Tuning a minibinder against flagellar FliJ

The target is the flagellar protein FliJ from Sanguibacter: MSRQFRLASLLRVRKVQEDEAASQLASANREVSEARERTARASARLAGSTLDGSVPVGVWHAITASRAAMRRELEDAQSLVSARCAARDEAERVWLEARGRVRTFERLEEQHDAQVAADELAEEQKSLDEVAGRRPATYEQEEQG

The starting design is a 79-residue minibinder: SDEELEELRRLKEELLEEIRREVRRRLEAGESQGVIEEAIFKAVKRRYRGNEFPSTLLVFAARSAPQVVRELEEEAARR

Predicted starting complex, target first:
Amino acid sequence: MSRQFRLASLLRVRKVQEDEAASQLASANREVSEARERTARASARLAGSTLDGSVPVGVWHAITASRAAMRRELEDAQSLVSARCAARDEAERVWLEARGRVRTFERLEEQHDAQVAADELAEEQKSLDEVAGRRPATYEQEEQG
Amino acid sequence: SDEELEELRRLKEELLEEIRREVRRRLEAGESQGVIEEAIFKAVKRRYRGNEFPSTLLVFAARSAPQVVRELEEEAARR
Repeated sequence: MSRQFRLASLLRVRKVQEDEAASQLASANREVSEARERTARASARLAGSTLDGSVPVGVWHAITASRAAMRRELEDAQSLVSARCAARDEAERVWLEARGRVRTFERLEEQHDAQVAADELAEEQKSLDEVAGRRPATYEQEEQG
Repeated sequence: SDEELEELRRLKEELLEEIRREVRRRLEAGESQGVIEEAIFKAVKRRYRGNEFPSTLLVFAARSAPQVVRELEEEAARR
């Protein structure tokens, strides 16, 4: 397999990997947002369940138990935010690494294409010189001299 | 390289099995989803700190753990 086929094939694979990493990062960002919304709702529920000091003792105990459950739910939601943010940070690292590899390969491909184009131009000029006169002798050099 | 991709696949398979075992243990201990996911992420980060693919394995674990939690919760509910 030629070097050109290998380079183009590697770039295609790296672009697929970058696209996959970008998709995972987008999903991670949505999951962070969703976890934060869940935390906000849990926090609002707990804040809205404030205890009025004029309730009967049995009602007081029921409200206190309900608030304890809401507090546990809030703590779980906060743990989820922490986990999703950490995951988002790692997905960003993966994406940046994949993007860097694509960029590096894009530069190598551009250099290769430029070299191929230069080589093709040089070969075309050589062929034209052979046809045009069985090559001008040193005629052009003497006039410049 | 192909060799790196195969090693990564092997590590992911091993890690998924470990995640399943750990999630089952923690669910049986009564831990909630958020606590379990945070614990899994921290454990994987510690275990693979010196590995060649630390961020990739962490992303894999972060995506796998919620799925495993749901799967095992559904399994328990059928009993």

All structures and binding outcomes here are computed, not measured.

The site is a helical stretch of FliJ, with Asp76 at one end, Glu90 near the other and small alanines between. The binder meets target Asp76 with loop residue Ser32 and the backbone of Gly34. From its second helix, Glu37 pairs with target Arg84, Glu38 reaches target Ser79 and Ser82, and Phe41 lies across target Ala86, Ala87 and Glu90. Its third helix sets Ser55, Leu58, Val59 and Ala62 against the target around Ala87 and Glu90. Each round changes the binder, starting from the best design so far, the parent sequence.

Round 1. Ser55→Asn replaces a third-helix serine that hydrogen-bonds to target Glu90. Predicted affinity turns out far lower. The variant cannot be placed reliably, so its contacts are unknown, but the amide may be unable to reproduce the geometry of the hydroxyl's bond.

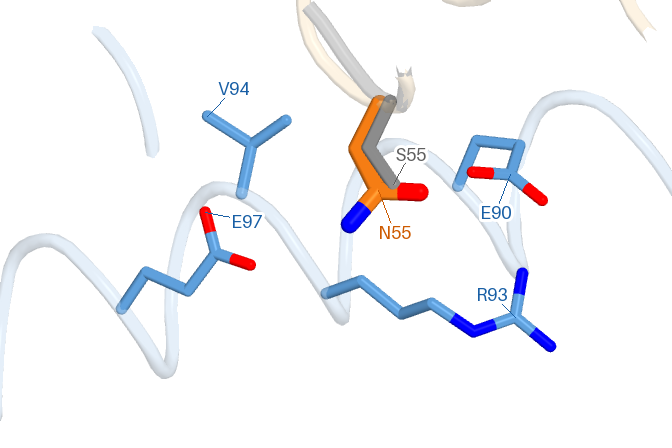
Ser55→Asn laid onto the parent pose, with the old side chain gray, the new one orange and target Glu90, Arg93, Val94 and Glu97 blue. These views use one predicted model apiece and draw its polar contacts as dashes; the text counts only contacts that most of the models share.

Round 2. Val35→Phe enlarges a second-helix residue that only grazes target Asp76 and Ser79. The prediction is a much better binder, and it becomes the parent sequence. The backbone of Phe35 now hydrogen-bonds to target Asp76, and binder Glu37 settles against target Leu80. Since neither new contact uses the ring, the larger residue probably helps by adjusting how the helix sits.

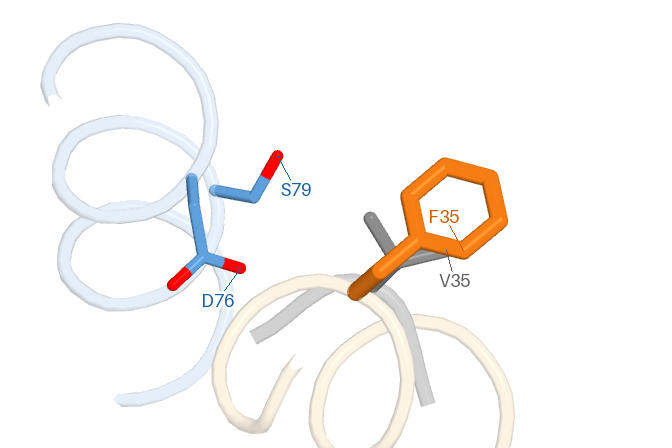
Val35→Phe beside target Asp76 and Ser79.

Round 3. Ser32→Phe and Gly34→Ser alter two residues that hydrogen-bond to target Asp76, the glycine through its backbone. The modelled hold is far looser, and no dependable pose emerges. Losing the hydroxyl or crowding the glycine's close approach could each be responsible.

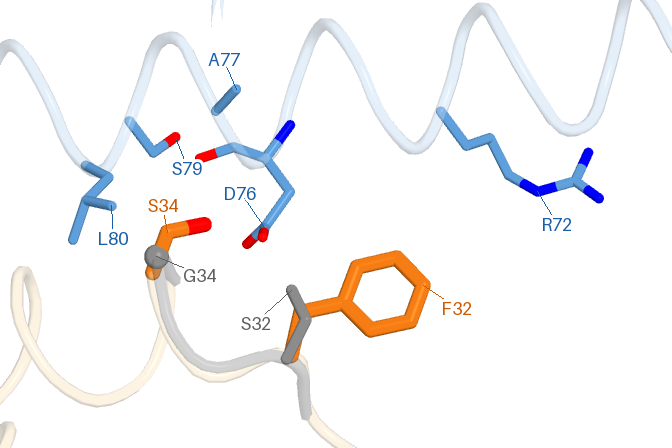
Ser32→Phe and Gly34→Ser laid onto the parent pose, near target Arg72, Asp76 and Leu80.

Round 4. Thr56→Leu and Pro66→Glu change third-helix residues that lightly brush target Val94 and Arg84, respectively. Computed affinity falls steeply, leaving the binder's position uncertain. Such marginal contacts do not explain the loss, and neither change can be singled out.

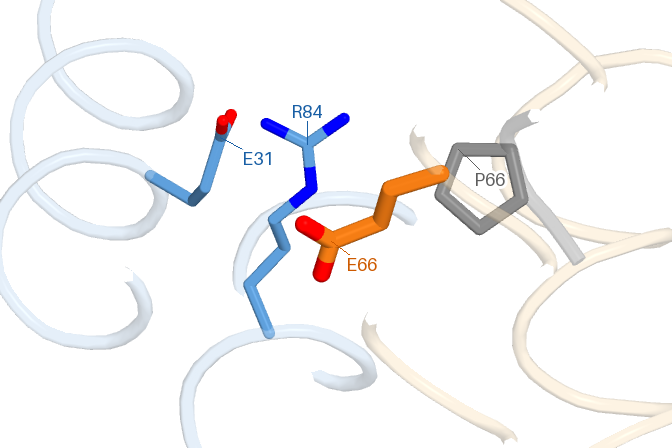
Pro66→Glu with target Glu31 and Arg84.

Round 5. Glu37→Gln neutralizes the residue that forms a salt bridge with target Arg84 and rests on Leu80, while Leu58→Lys replaces a leucine lying against target Glu90. The result is a much worse binder in the prediction, with no trustworthy pose. The missing negative charge is a plausible cause, though lysine may also pack less well than leucine, even beside an acid.

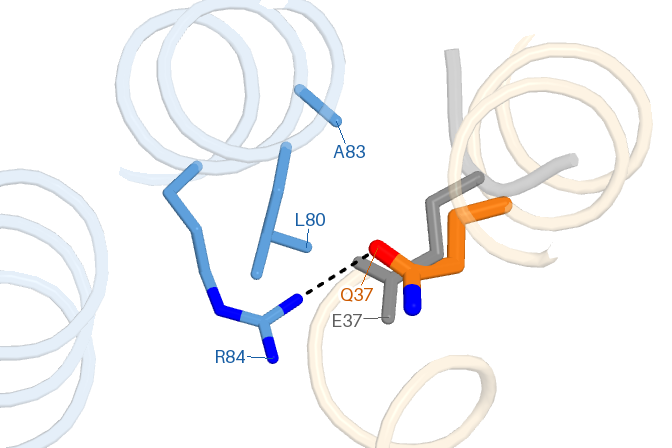
Glu37→Gln with target Leu80, Ala83 and Arg84.

Round 6. Thr56→Ser removes a methyl group from a residue that just reaches target Val94. The expected hold on the target is looser. Serine keeps the same faint contact, so the interface offers little explanation; perhaps threonine's branched shape supports the binder's local structure.

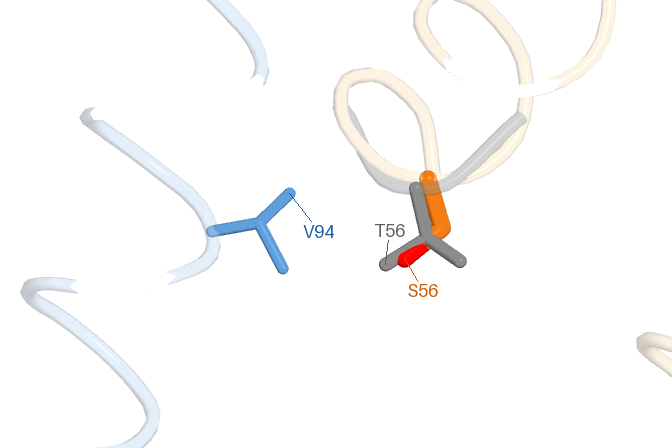
Thr56→Ser next to target Val94.

Round 7. Thr56→Lys puts a long, positively charged side chain at that same glancing contact with target Val94. Predicted affinity comes out far lower, and the complex is no longer well defined. Together with the serine result, this suggests that threonine's compact, branched shape matters more than its slight contact implies.

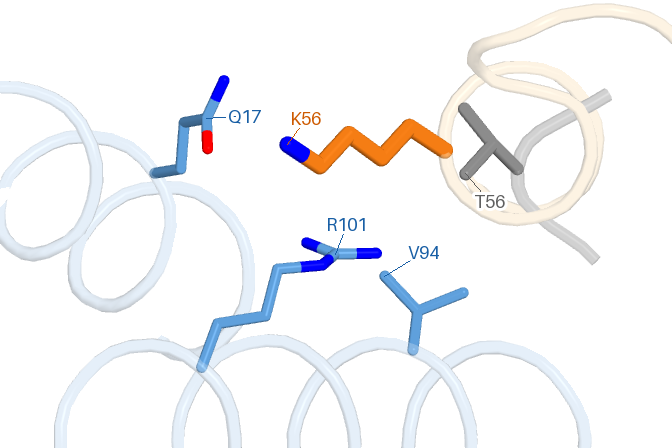
Thr56→Lys with target Gln17, Val94 and Arg101.

Round 8. Ser1→Arg changes the binder's first residue, which has no lasting contact with the target, and Glu37→Ser shortens the partner of target Arg84 and Leu80. The pair gives a much worse predicted binder that cannot be positioned with confidence. Suspicion falls on the lost salt bridge, although this round alone cannot separate the changes.

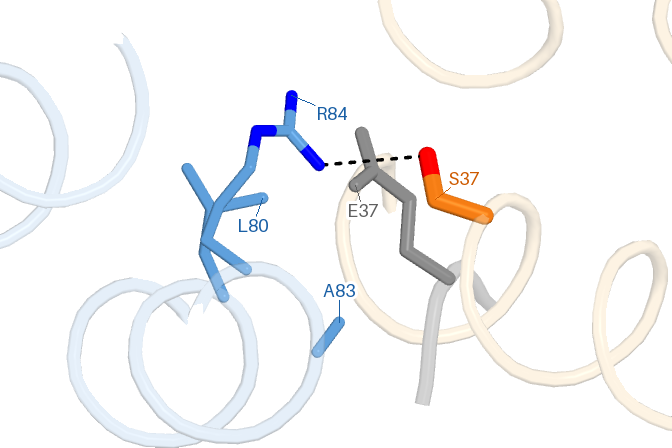
Glu37→Ser near target Leu80, Ala83 and Arg84.

Round 9. Ala62→Leu enlarges a residue sitting against target Ala87, and Arg63→Gln replaces an arginine that forms a salt bridge with target Glu31. The computed grip is far looser, with no settled binding mode. Either crowding at the alanine contact or the loss of the charge pair could account for it.

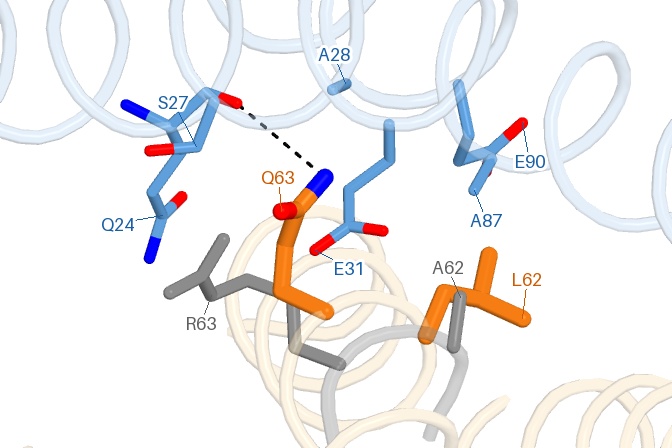
Ala62→Leu and Arg63→Gln with target Gln24, Glu31, Ala87 and Glu90.

Round 10. Phe41→His alters the ring covering target Ala86, Ala87 and Glu90, while Arg63→Asn takes away the charge paired with target Glu31. Modelled affinity drops sharply, and the new contacts cannot be read reliably. A smaller, more polar ring probably suits the alanine surface less well, but the arginine's loss may contribute.

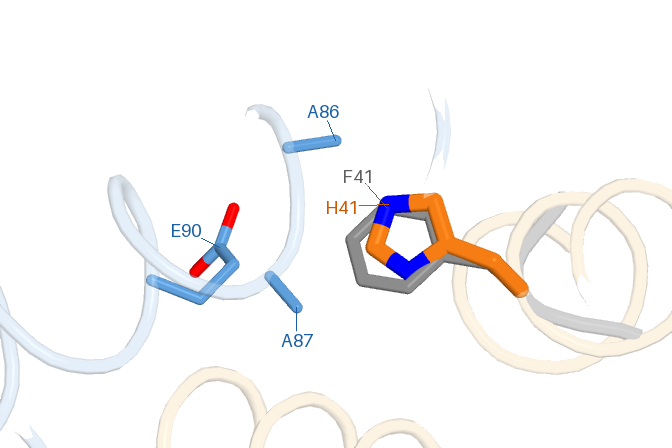
Phe41→His laid onto the parent pose, by target Ala86, Ala87 and Glu90.

Round 11. Ser32→Leu and Ser55→Thr change the serines that hydrogen-bond to target Asp76 and Glu90, at opposite ends of the site. This is predicted to be a far worse binder, without a convincing pose. Leucine's side chain cannot hydrogen-bond, and threonine's methyl might turn its hydroxyl away, but their shares in the loss are unknown.

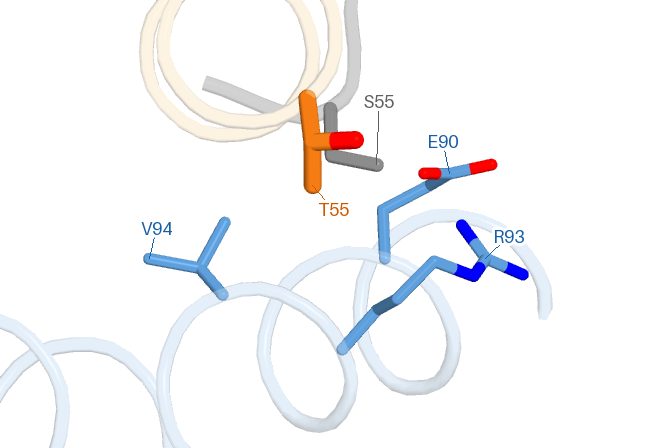
Ser55→Thr with target Glu90, Arg93 and Val94.

Round 12. Ala62→Leu now comes alone, at the contact with target Ala87. The predicted hold is far looser, and the binder finds no clear placement. This change is therefore enough for a loss like that in round 9, even with binder Arg63 intact. The helices probably approach too closely here to admit a leucine.

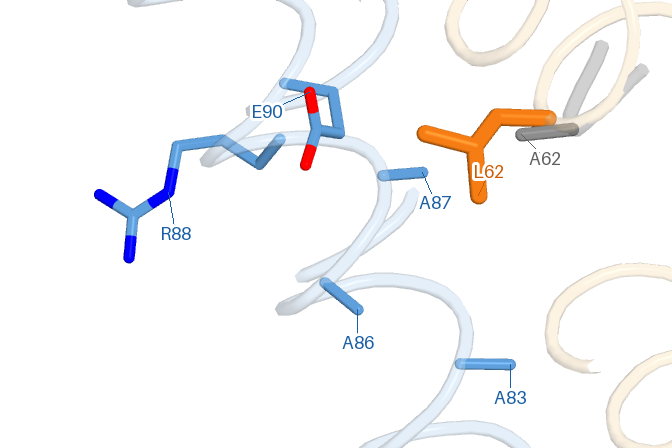
Ala62→Leu laid onto the parent pose, facing target Ala83, Ala86, Ala87 and Glu90.

Round 13. Glu37→Ser, by itself, trims the side chain that touches target Leu80 and pairs with Arg84. Computed affinity turns out far lower, with the pose unresolved. Serine has neither glutamate's reach nor its charge. The glutamine in round 5 also lacked the charge, so both results fit an important role for the salt bridge.

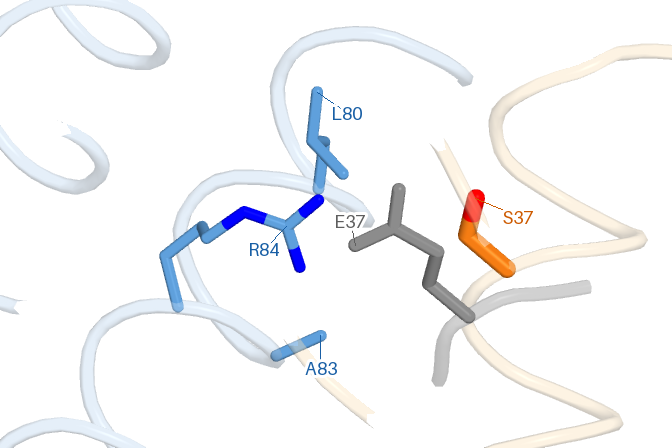
Glu37→Ser opposite target Leu80, Ala83 and Arg84.

Round 14. Glu38→Leu and Ser55→His replace residues that hydrogen-bond to target Ser79 and Glu90, respectively. The prediction is a better binder, and both changes enter the parent sequence. Leu38 lies against target Ser82 and Ala83, while His55 keeps the bond to target Glu90 and also leans on Arg93. Binder Phe41 loses its contact with target Ala87. Added packing at either changed position may explain the gain, and the ring may offer something that asparagine and threonine at position 55 could not.

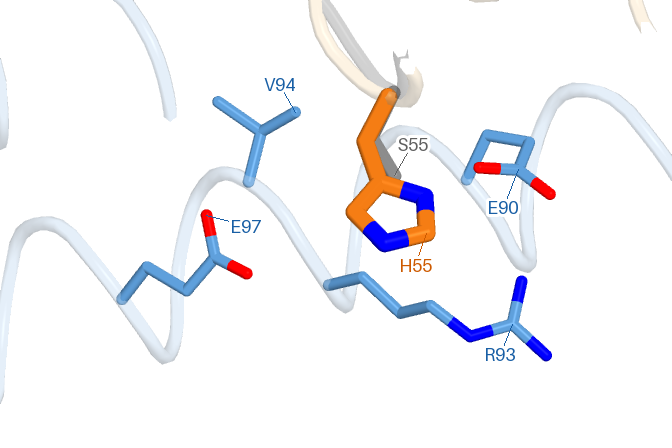
Ser55→His among target Glu90, Arg93, Val94 and Glu97.

Round 15. Leu38→Asn puts a polar group at the contact with target Ser82 and Ala83, and Thr56→Val swaps a hydroxyl for a methyl at the fringe of target Val94. The modelled hold is looser. Val56 now makes firm contact with that valine, but Asn38 only skims target Ser79, Ser82 and Ala83. The lost leucine packing may outweigh the new contact, or the threonine hydroxyl may matter too.

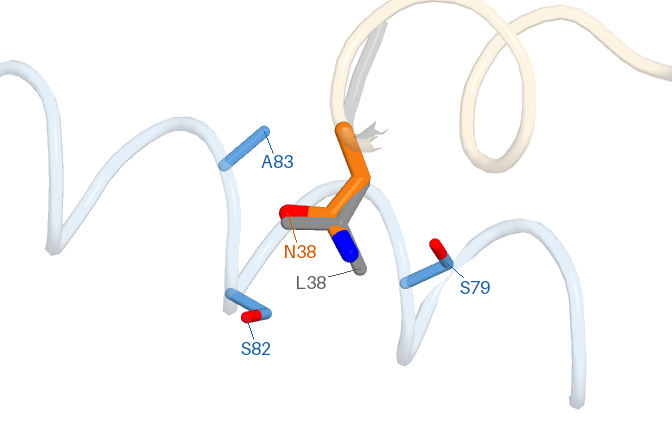
Leu38→Asn with target Ser79, Ser82 and Ala83.

Round 16. Val59→Asn changes a residue nestled against target Glu90 and Ala91, and Arg63→Glu reverses the charge of one that now rests on target Gln24. Expected affinity is far lower, and no reliable complex forms in the computation. Burying an amide could be costly, as could bringing an acid near target Glu31, the arginine's earlier partner.

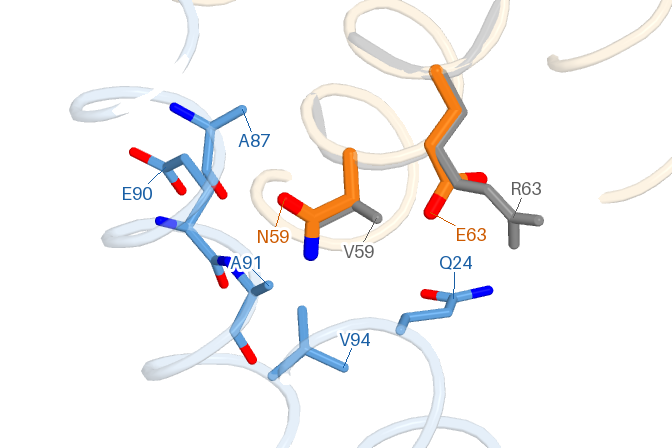
Val59→Asn and Arg63→Glu laid onto the parent pose, with target Gln24, Glu90 and Ala91.

Round 17. Phe41→Gln removes the ring from target Ala86 and Glu90, and Arg63→Ala cuts back the residue touching target Gln24. Together they make a much worse predicted binder. Gln41 hydrogen-bonds to the backbone of target Ala83, Ala63 makes no steady contact, and the backbones of binder Gly34 and Phe35 lose their bonds to target Asp76. Those distant losses suggest that the binder shifts, though either change could be the cause.

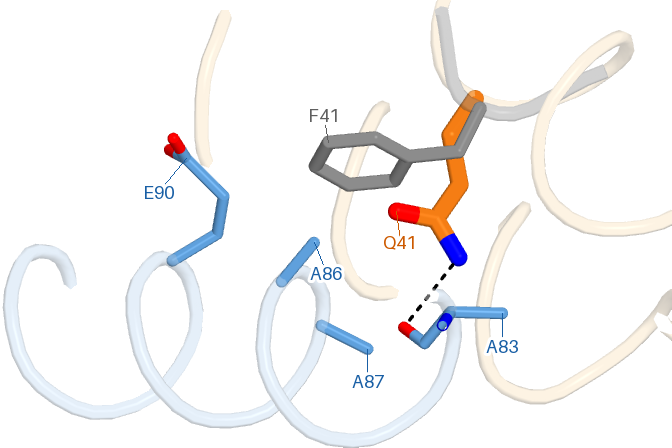
Phe41→Gln with target Ala83, Ala86, Ala87 and Glu90.

Round 18. Ser32→Arg replaces the loop serine that touches and hydrogen-bonds to target Asp76. Phe35→His replaces a residue that now lies against target Glu75 and Asp76, with its backbone bonded to the latter. The computed hold is tighter, and both changes are kept. His35 retains the backbone bond, adds a hydrogen bond to target Asp76, and packs against it and Ser79. Arg32 still touches the aspartate but lacks the serine's bond and sits near the like charge of target Arg72. The histidine looks the likelier source of the gain, perhaps compensating for that lost bond, but neither change is tested alone.

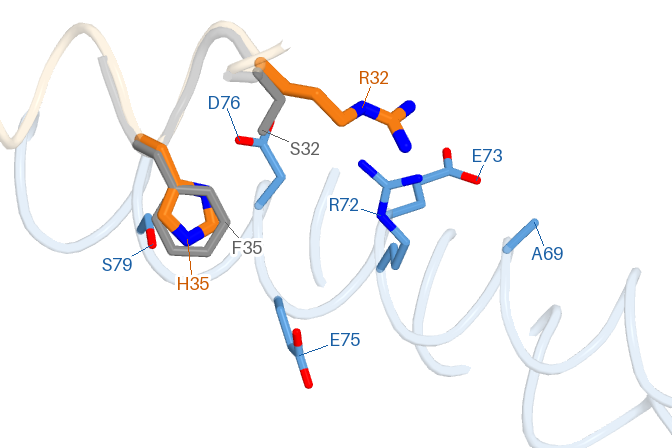
Ser32→Arg and Phe35→His around target Arg72, Glu75, Asp76 and Ser79.

The round 18 design is the best overall. It differs from the start at Arg32, His35, Leu38 and His55, has a confidently modelled interface, and is predicted to bind far better than the starting design.

Its sequence is: SDEELEELRRLKEELLEEIRREVRRRLEAGERQGHIELAIFKAVKRRYRGNEFPHTLLVFAARSAPQVVRELEEEAARR

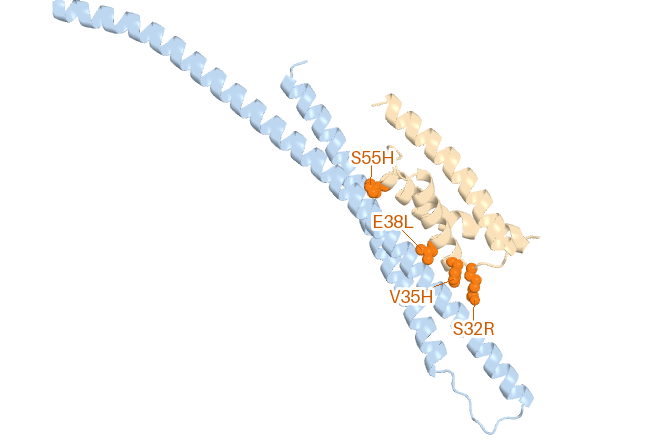
The whole final complex, with the target pale blue, the binder pale orange and the side chains that differ from the start as orange spheres.

The predictions favor a binder that makes polar contacts with this helix's charged residues and packs closely over the small ones between them. Around target Asp76, that means backbone hydrogen bonds from binder Gly34 and position 35, where a ring does better than valine and histidine can bond as well. Nearby, binder Gln33 hydrogen-bonds to target Arg38 in the final model, although its importance is untested. Binder Glu37 is best kept for its salt bridge to target Arg84. At the far end, binder His55 serves target Glu90 and Arg93, with the caveat that its benefit is seen only together with Leu38.

In the middle, the favored binder side chains are nonpolar: Leu38, Phe41, Leu58, Val59 and a small Ala62. The clearest things to avoid, each shown by a single change, are leucine's bulk at position 62, serine at 37, asparagine at 55, and serine or lysine in place of Thr56. Polar replacements at binder positions 41, 58 and 59, and every replacement of Arg63 tried, also accompany large predicted losses, but only in paired changes, so the case for keeping each of those residues is less certain.